A minibinder for a bacterial dienelactone hydrolase domain protein

The target is a bacterial protein containing a dienelactone hydrolase domain. The site of interest combines a largely hydrophobic helical segment, several neighboring loops, and another helix that mixes small nonpolar side chains with charged ones.

Target sequence: MTGPLASLCPRAVLIPVGPLGLRATLCVPSPIHGTVIFAQGSGSSRLSPGNQHLTELLQAAGLGTLLLDLLTVPEEGMLAHHFHIDLLAERLLDATEWIRTIPETAGHPIGYFGANSGAGAALAAAAREPDLIAGVVSRGGRPDLAGSDLSDVQAPTLLIVGSYDSAVLEVNRRALGQLRCAKRLVVIPGAGHLFEEVGALDQVAGLASNWLAASFQGAASPPVHR

Starting binder, 88 residues: MDYEVELEDDDDEPPLDRDFENIDDVFNFLASLQSRRAKQKPYVKPDPDDLNKVEFVYNGGTTIIVTQERDEDGRPRIRVRLTRRRPR

This is the structural model for those sequences.
């Protein structure tokens, strides 16, 4: 339970959603400053090496991580479910409530990290429950899929896009214009859609951890009286 | 005769009929198609009787059609086609 050798905390869990169980991987370092739920709604494996690398870096910064598949295996087999952003957002909120009920993470702020279509789901979820979500990060994402929900997001939102990912950059610039919360767009020079270039994911992790830590600190502050 | 209705102009090359093996690559490709239509955000809900097909219909008749099949190993093959029509 101490130092880098004690970072072998990931465990498989099932998140109950009605009669269904969503597959997830949970890691809660001690102490934690909040929990980041990774929205994995389409085709991308929650077990990909890039996601494992990102979560390890966030965990080293004191953030709990929940890598979550928003679709069951049968649902992944049907094309239409991948485009059903409202469903993905509802399930992300169910996972948020589950994180609020387990002892390891209860009482700590919760934020979202979304990639691609998962970013759209994350922003839609954050818009629907603004009191529950303390911050959102999008990596190479499609925040435009959240549609009109974007203007209702209150969580501070960071959009990260690689400079070689020009079409995704354009849709992120438009989404940035629709957001009314604390917001920022960061372009990583030389990075493509998957951030596979040397050092690119380290930059993403640093930006994400700084953003979410600051957002979590603001959410934990007592309200100013009077 | 430039305005006769057809599925594709004889001189226009349609966007390549593209196959993908994962949905994230499809979303990235769709972002490139969407960026060319910056002020339009069309979305057509999937056909409730065909969960392996989704259409995105833009003003002016451009339609992006996404369909899914499975190969012999059960892996998805996702095809993206774009059709264009010139309304009269």
């Amino acid at each position: 339970m101490t130092g880098p050798l004690a970072s072998l905390c990931p465990r498989a869990v099932l998140i109950p959603v009605g009669p269904l169980g969503l597959r997830a991987t949970l890691c809660v370092p001690s102490p934690i400053h909040g929990t980041v739920i990774f929205a994995q709604g389409s085709g991308s494996s929650r077990l990909s090496p890039g996601n494992q690398h990102l979560t390890e870096l966030l965990q080293a910064a004191g953030l709990g991580t929940l890598l979550l598949d928003l679709l069951t295996v049968p649902e992944e087999g049907m094309l239409a479910h991948h485009f059903h952003i409202d469903l993905l957002a509802e399930r992300l909120l169910d996972a948020t409530e589950w994180i609020r009920t387990i002892p390891e993470t209860a009482g700590h702020p919760i934020g979202y990290f979304g990639a691609n279509s998962g970013a759209g789901a994350a922003l839609a979820a954050a818009a629907r429950e603004p009191d529950l979500i303390a911050g959102v990060v999008s990596r190479g994402g499609r925040p435009d899929l959240a549609g009109s929900d974007l203007s209702d997001v209150q969580a501070p939102t960071l959009l990260i896009v690689g400079s070689y990912d020009s079409a995704v950059l354009e849709v992120n610039r438009r989404a940035l214009g629709q957001l009314r919360c604390a917001k920022r767009l960061v372009v990583i020079p030389g990075a493509g859609h998957l951030f596979e270039e040397v050092g690119a994911l380290d930059q993403v992790a640093g930006l994400a951890s700084n953003w979410l830590a600051a957002s979590f600190q603001g959410a934990a502050s007592p309200p100013v009286h009077r | 005769m430039d305005y006769e209705v057809e599925l594709e102009d004889d001189d226009d090359e349609p966007p390549l009929d593209r196959d993908f093996e994962n949905i994230d690559d499809v979303f990235n490709f769709l972002a490139s198609l969407q960026s060319r239509r910056a002020k339009q955000k069309p979305y057509v809900k999937p056909d409730p009787d065909d969960l392996n097909k989704v259409e995105f219909v833009y003003n002016g008749g451009t339609t992006i059609i996404v369909t899914q099949e499975r190969d012999e190993d059960g892996r998805p093959r996702i095809r993206v086609r774009l059709t264009r029509r010139r309304p009269r």

All structures and effects on binding described here are computed predictions, with no laboratory measurement behind them.

The starting binder meets the target in two regions. On the binder's second helix, I23, F27 and L30 gather around target F83, while A31 and S35 lie against target A167. Elsewhere, the binder's loop residue L51 and strand residues V54, F56, V66 and Q68 engage the target segment from G77 to F83. Each step below mutates the template, meaning the best design so far, and is compared with it. Mutations always refer to the binder.

Step 1. With D24K, L30E and L51W, predicted affinity falls sharply. In the template, binder D24 hydrogen bonds to target N116, L30 rests on target F83, and L51 lies against target M78 and A80. The variant cannot be placed reliably, so its contacts are unknown. A reversed charge, a carboxylate beside an aromatic ring and a much bulkier loop residue are all plausible causes. The starting design remains the template.

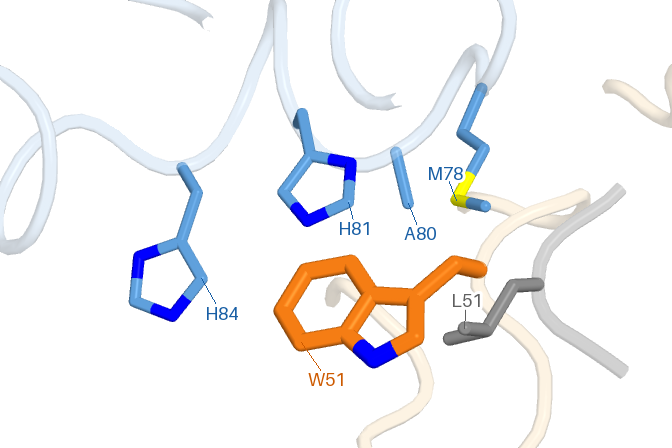
L51W beside target M78, A80, H81 and H84, with the old side chain in gray, the new one in orange and target residues in blue. Here and below, any dashes link polar atoms that lie close in one sampled model; the discussion ignores those that don't recur across predictions.

Step 2. S35P, Y43F and P46Y leave the ranking about the same, and they are not kept. Proline at binder position 35 gives up serine's contact with target A167 and E170, and binder F27 loses target S42. In exchange, the new Y46 reaches target A80 and hydrogen bonds to the backbone of target F83. Position 43 stays off the interface. The gains and losses may simply cancel.

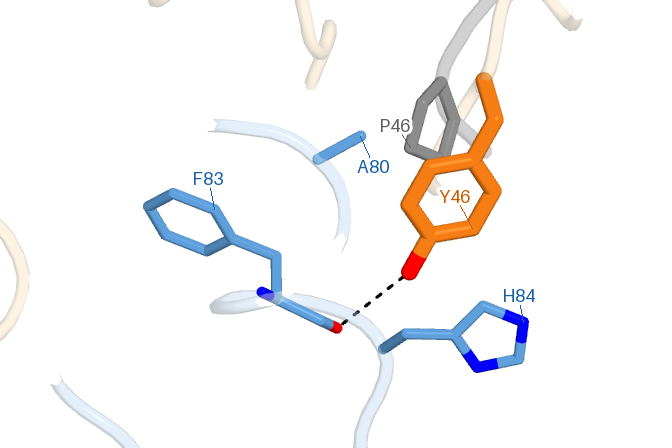
P46Y with target A80, F83 and H84.

Step 3. The combination of D24K, A38T and V54H ranks far lower and is dropped. No dependable complex emerges. Binder V54 normally sits among target L79, A80 and F83, a nonpolar setting that probably suits a larger, more polar histidine poorly. The other mutations alter residues that hydrogen bond to target N116 and R174, so the blame cannot be assigned to one position.

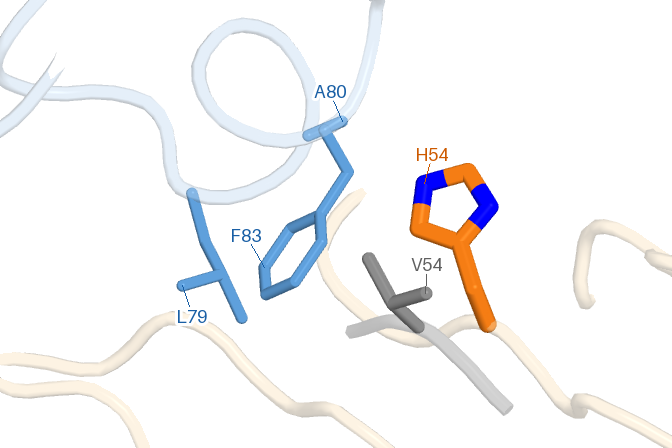
V54H, placed on the template's pose, with target L79, A80 and F83.

Step 4. A variant carrying N28A, S35K and A38H is predicted to bind much more weakly, so the template stands. The original residues touch target H193, A167 with E170, and R174, respectively, but the variant's position is uncertain. Alanine may be too short to reach the target histidine, while lysine and histidine add bulk, and lysine a positive charge, near the target arginine.

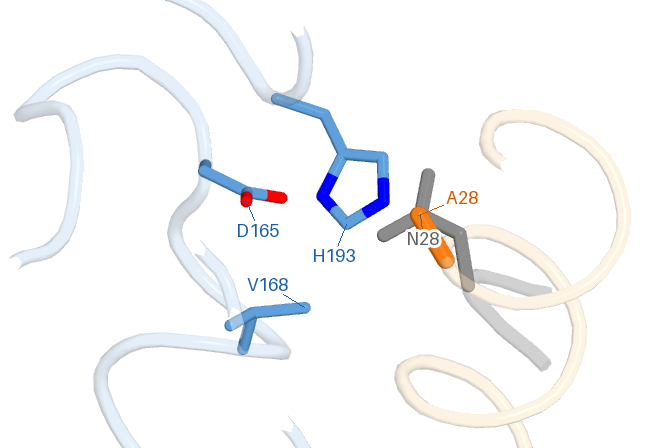
N28A, overlaid on the template's pose, with target D165, V168 and H193.

Step 5. Together, D24N, A31S and S32H are expected to hurt greatly and are set aside. In the template, binder A31 fits its methyl group against target R142, A167 and V168, while S32 only grazes A167. A hydroxyl could be unwelcome in that snug spot, and removing the charge next to target N116 could also matter. Without a trustworthy model of the new complex, both ideas remain guesses.

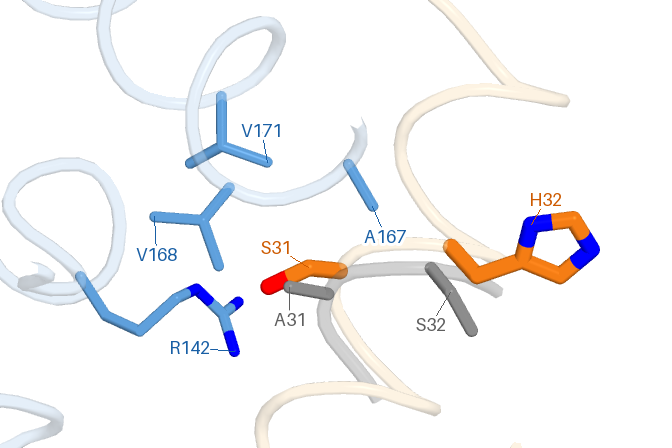
A31S and S32H with target R142, A167, V168 and V171.

Step 6. Introducing I23D, S32Y and L51R makes predicted affinity fall steeply, and the template is unchanged. The variant finds no well-defined binding mode. Binder I23 had covered target S42, H82 and F83, and L51 had covered target M78 and A80. Both now carry charges, and burying a charge without a partner costs favorable interactions with water, which is a likely part of the explanation.

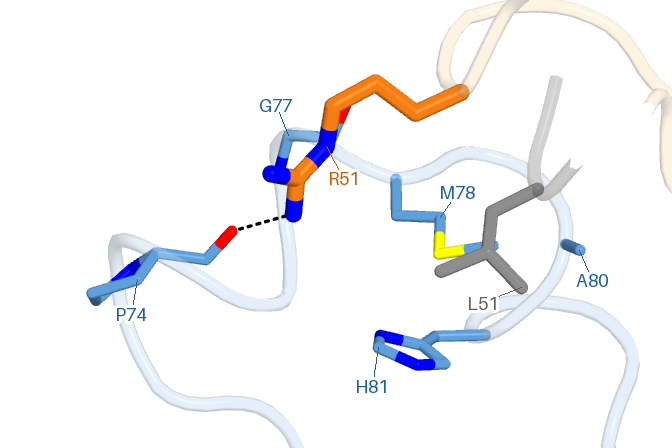
L51R with target P74, G77, M78, A80 and H81.

Step 7. The design with E4D, Q40S and P46L ranks higher and becomes the template. Binder positions 4 and 40 have no lasting contact with the target before or after. L46, however, lies against target A80 and H84, which proline did not engage, and binder Q34 gains a backbone hydrogen bond with target R174. The added nonpolar contact is the most direct explanation, although the leucine is not tested alone.

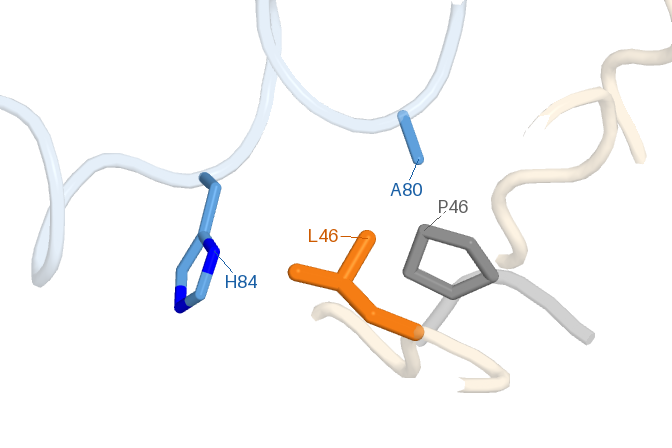
P46L with target A80 and H84.

Step 8. P14A, Q34E and S35Q are expected to hurt, and none is retained. Binder Q34 had touched target V171 and bonded to R174. Glutamate instead forms a salt bridge with target R142 but also approaches the negative target D144, so repulsion may offset the attraction. Binder Q35 touches target A167 and E170 without serine's bond to R174, and position 14 stays clear. Binder F27 and L30 also lose contact with target H82 and F83, respectively.

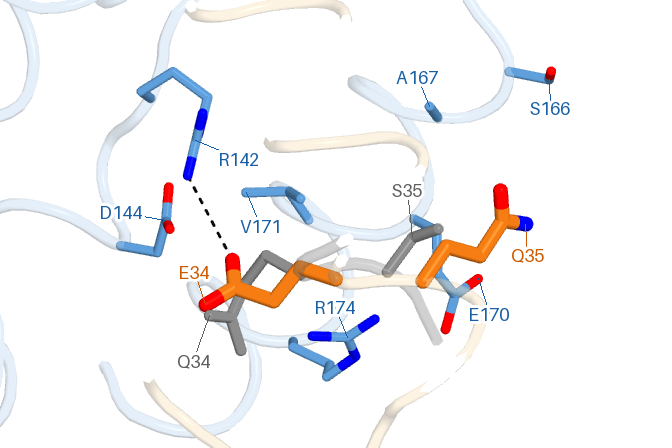
S35Q and Q34E with target R142, D144, A167, E170, V171 and R174.

Step 9. With Q34L, N52Q and K53P, the binder is predicted to bind far more weakly, and the template stays. There is no reliable arrangement to inspect. Leucine removes a polar side chain from a charged part of the target. Binder N52 and K53 only brush the region around target L79, but proline lacks a backbone NH and could distort the strand leading into binder V54.

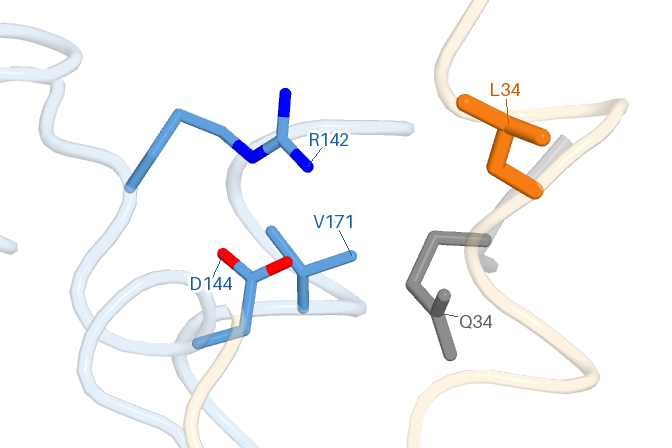
Q34L, placed on the template's pose, with target R142, D144 and V171.

Step 10. D9R, I23P and S35Q rank much lower as a set and are discarded. The prediction does not settle on a complex. Binder D9 was away from the interface and S35 lay by target E170 and R174, whereas I23 pressed on target H82 and F83. Proline there is a natural suspect, because it changes the hydrophobic surface and constrains the backbone of the binding helix.

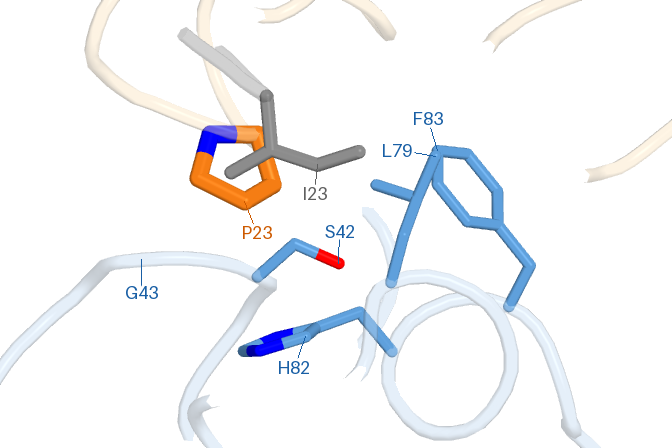
I23P with target S42, G43, L79, H82 and F83.

Step 11. Predicted affinity falls a long way with I23V, V26I and A31I, leaving the template in place. All are nonpolar substitutions, yet the variant has no convincing placement. The changes at binder positions 23 and 26, near target F83, are modest in size. A31I forces a large branched side chain where a methyl group met target R142 and A167, so crowding is a reasonable inference.

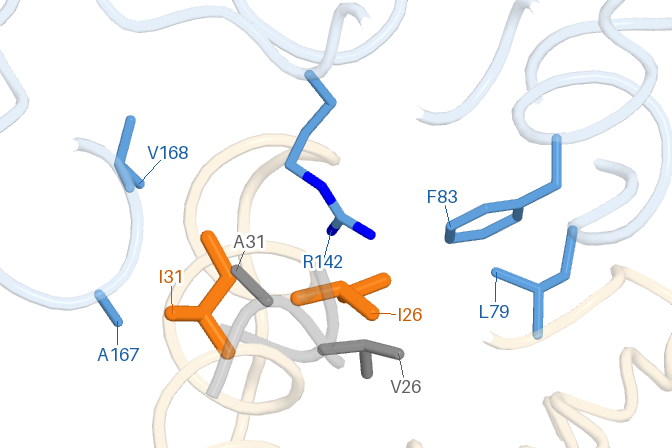
A31I and V26I with target L79, F83, R142, A167 and V168.

Step 12. The A31S, K41E and Q68L variant is predicted to bind more weakly and is not adopted. Serine only skims target R142 and A167, where alanine sat firmly. Binder L68 still touches target L79 but cannot make glutamine's hydrogen bond to the target G77 backbone. Binder I23 and F27 also lose some of their contacts. There are gains, including binder E41 reaching target D144 and Q178, but they apparently do not compensate.

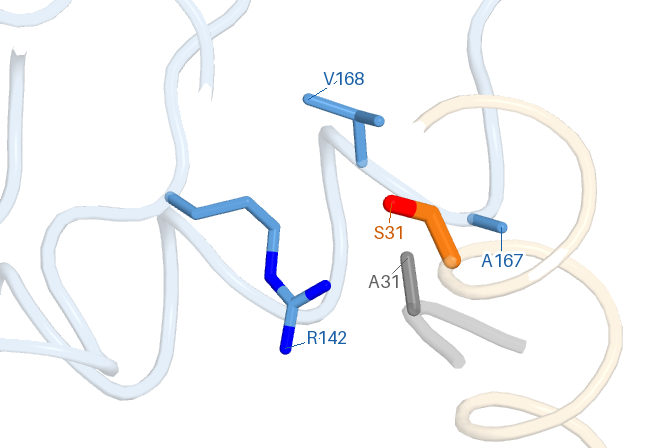
A31S with target R142, A167 and V168.

Step 13. After I23V, Q34E and V44I, predicted affinity is essentially unchanged, as is the template. Binder V23 preserves the contacts with target H82 and F83, and I44 remains marginal. E34 again sits between attraction to target R142 and repulsion from target D144. Among other shifts, binder V26 takes up contact with target F83 as L30 loses it. Valine thus seems tolerable at position 23, which points to the other mutations in step 11, and glutamate at 34 does not always bring a net loss.

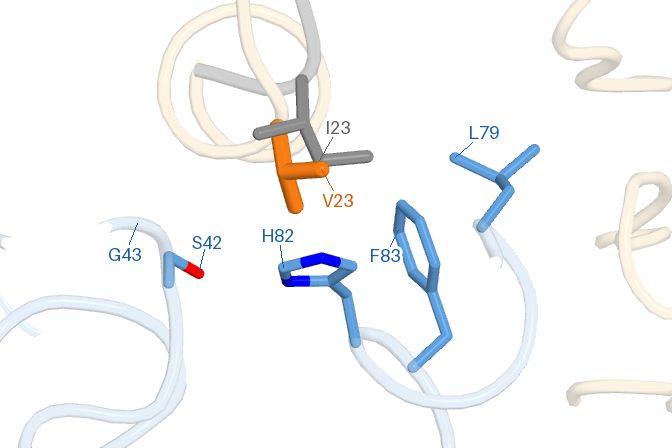
I23V with target S42, G43, L79, H82 and F83.

Step 14. With L16V, N28V and S35Q, predicted affinity rises, and all three enter the template. Binder N28 had only a glancing contact with target H193, whereas valine lies against both H193 and V168, a sensible match for a ring and a nonpolar side chain. Position 16 remains off the interface. Binder Q35 keeps contact with target E170, although positions 34 and 35 lose their backbone bonds with target R174. Since S35Q also appears in lower-ranking variants, V28 is the likelier contributor.

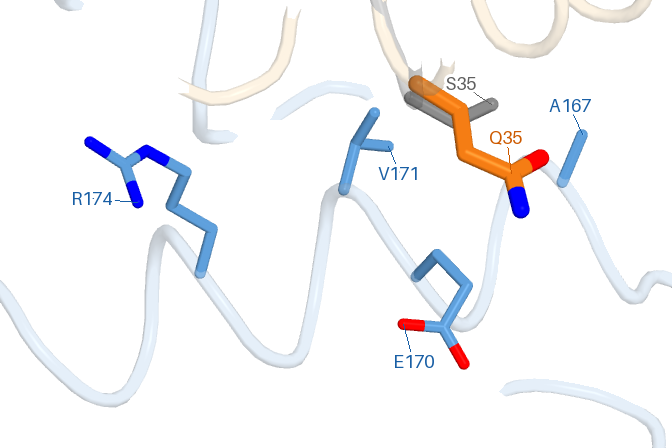
S35Q with target A167, E170, V171 and R174.

Step 15. L51M, N52Q and I78K give a design predicted to bind more tightly, which takes over as the template. Methionine retains leucine's contacts with target M78 and A80 and its backbone pairing with L79 and A80, and also reaches target H81. Glutamine, a carbon longer than asparagine, hydrogen bonds to the backbone of target G77 and L79. Binder position 78 stays peripheral. Elsewhere, binder D24 and Q34 gain hydrogen bonds to target N116 and R142, while binder A38 and R70 lose theirs. A closer fit of the loop probably contributes, and N52Q looks an unlikely sole cause of the result in step 9.

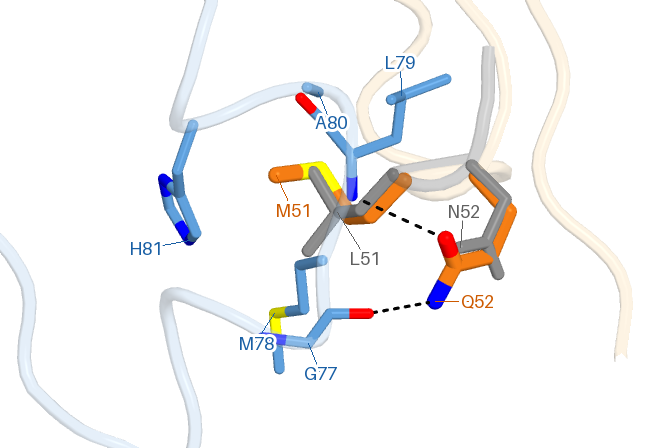
L51M and N52Q with target G77, M78, L79, A80 and H81.

Step 16. S32M, Q34E and Q52N are expected to hurt severely and are rejected. Binder M32 hardly reaches target A167, just like serine. E34 trades a neutral hydrogen bond to target R142 for a salt bridge, again close to target D144. The shorter N52 loses the bonds to the target backbone, and binder Q68 loses its bond to target G77, though R70 regains one. The weakened loop and the nearby like charge may act together.

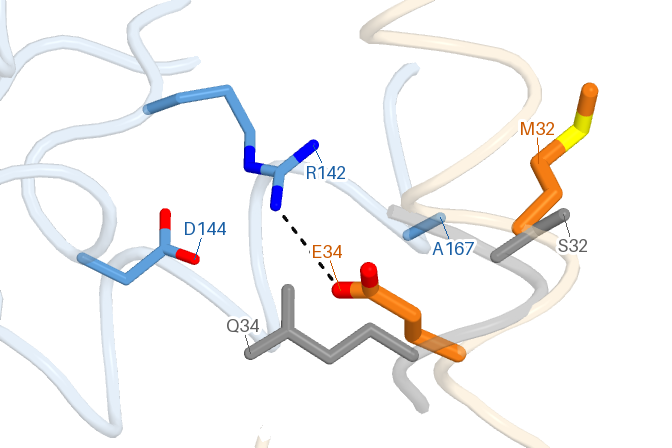
Q34E and S32M with target R142, D144 and A167.

Step 17. The variant with V44I, M51L and Q52N ranks lower, so the template holds. Binder I44 gains contact with target F83, and L51 makes the same contacts as methionine, including target H81. N52 once more fails to bond to target G77 and L79. That shared loss with step 16 supports a role for glutamine, although binder I23, D24 and A31 also lose contacts here while others gain them.

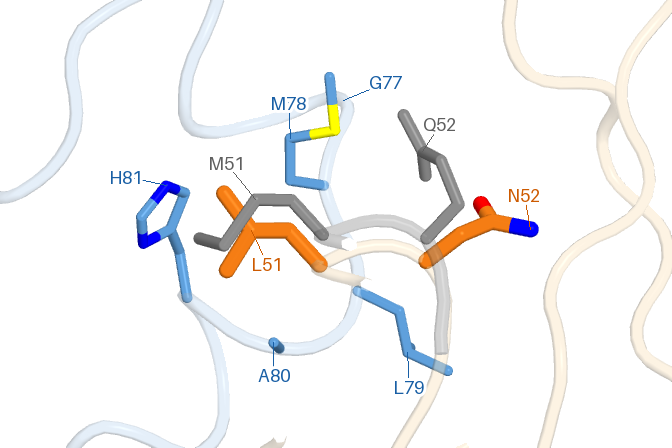
M51L and Q52N with target G77, M78, L79, A80 and H81.

The best design overall comes from step 15. It carries E4D, L16V, N28V, S35Q, Q40S, P46L, L51M, N52Q and I78K, ranks far higher than the start, and has a confidently predicted interface.

Final sequence: MDYDVELEDDDDEPPVDRDFENIDDVFVFLASLQQRRAKSKPYVKLDPDDMQKVEFVYNGGTTIIVTQERDEDGRPRKRVRLTRRRPR

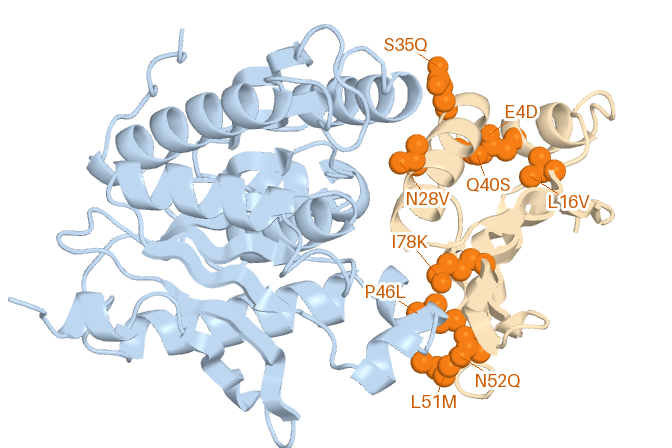
The final complex, with the target in pale blue, the binder in pale orange and side chains that differ from the start as orange spheres.

The predictions favor a binder that covers target L79, A80 and F83 with hydrophobic side chains. Binder I23, F27 and L30 supply these from the helix, and V54, F56 and V66 from the strands, though F27, F56 and V66 are never varied. Along the helix, the favored pattern is isoleucine or valine at 23, valine at 28 against target V168 and H193, a small alanine at 31, and a neutral glutamine at 34 beside target R142. Binder D24 provides a polar partner for target N116. Leucine at binder position 46 arrives with an improvement, but its contacts do not persist in the final model.

The exposed target backbone from G77 to A80 appears to want hydrogen-bond partners. These come from the main chain of binder residue 51, whose side chain can be methionine or leucine, and from glutamines at 52 and 68. The predictions disfavor combinations that put charges at the hydrophobic positions, proline at 23 or 53, bulk or polarity at 31, or a shorter side chain at 52. No variant with glutamate at 34 ranks higher, which suggests that a salt bridge to target R142 is worth little with target D144 so close. Because the mutations always come in groups, these preferences are inferences from recurring patterns.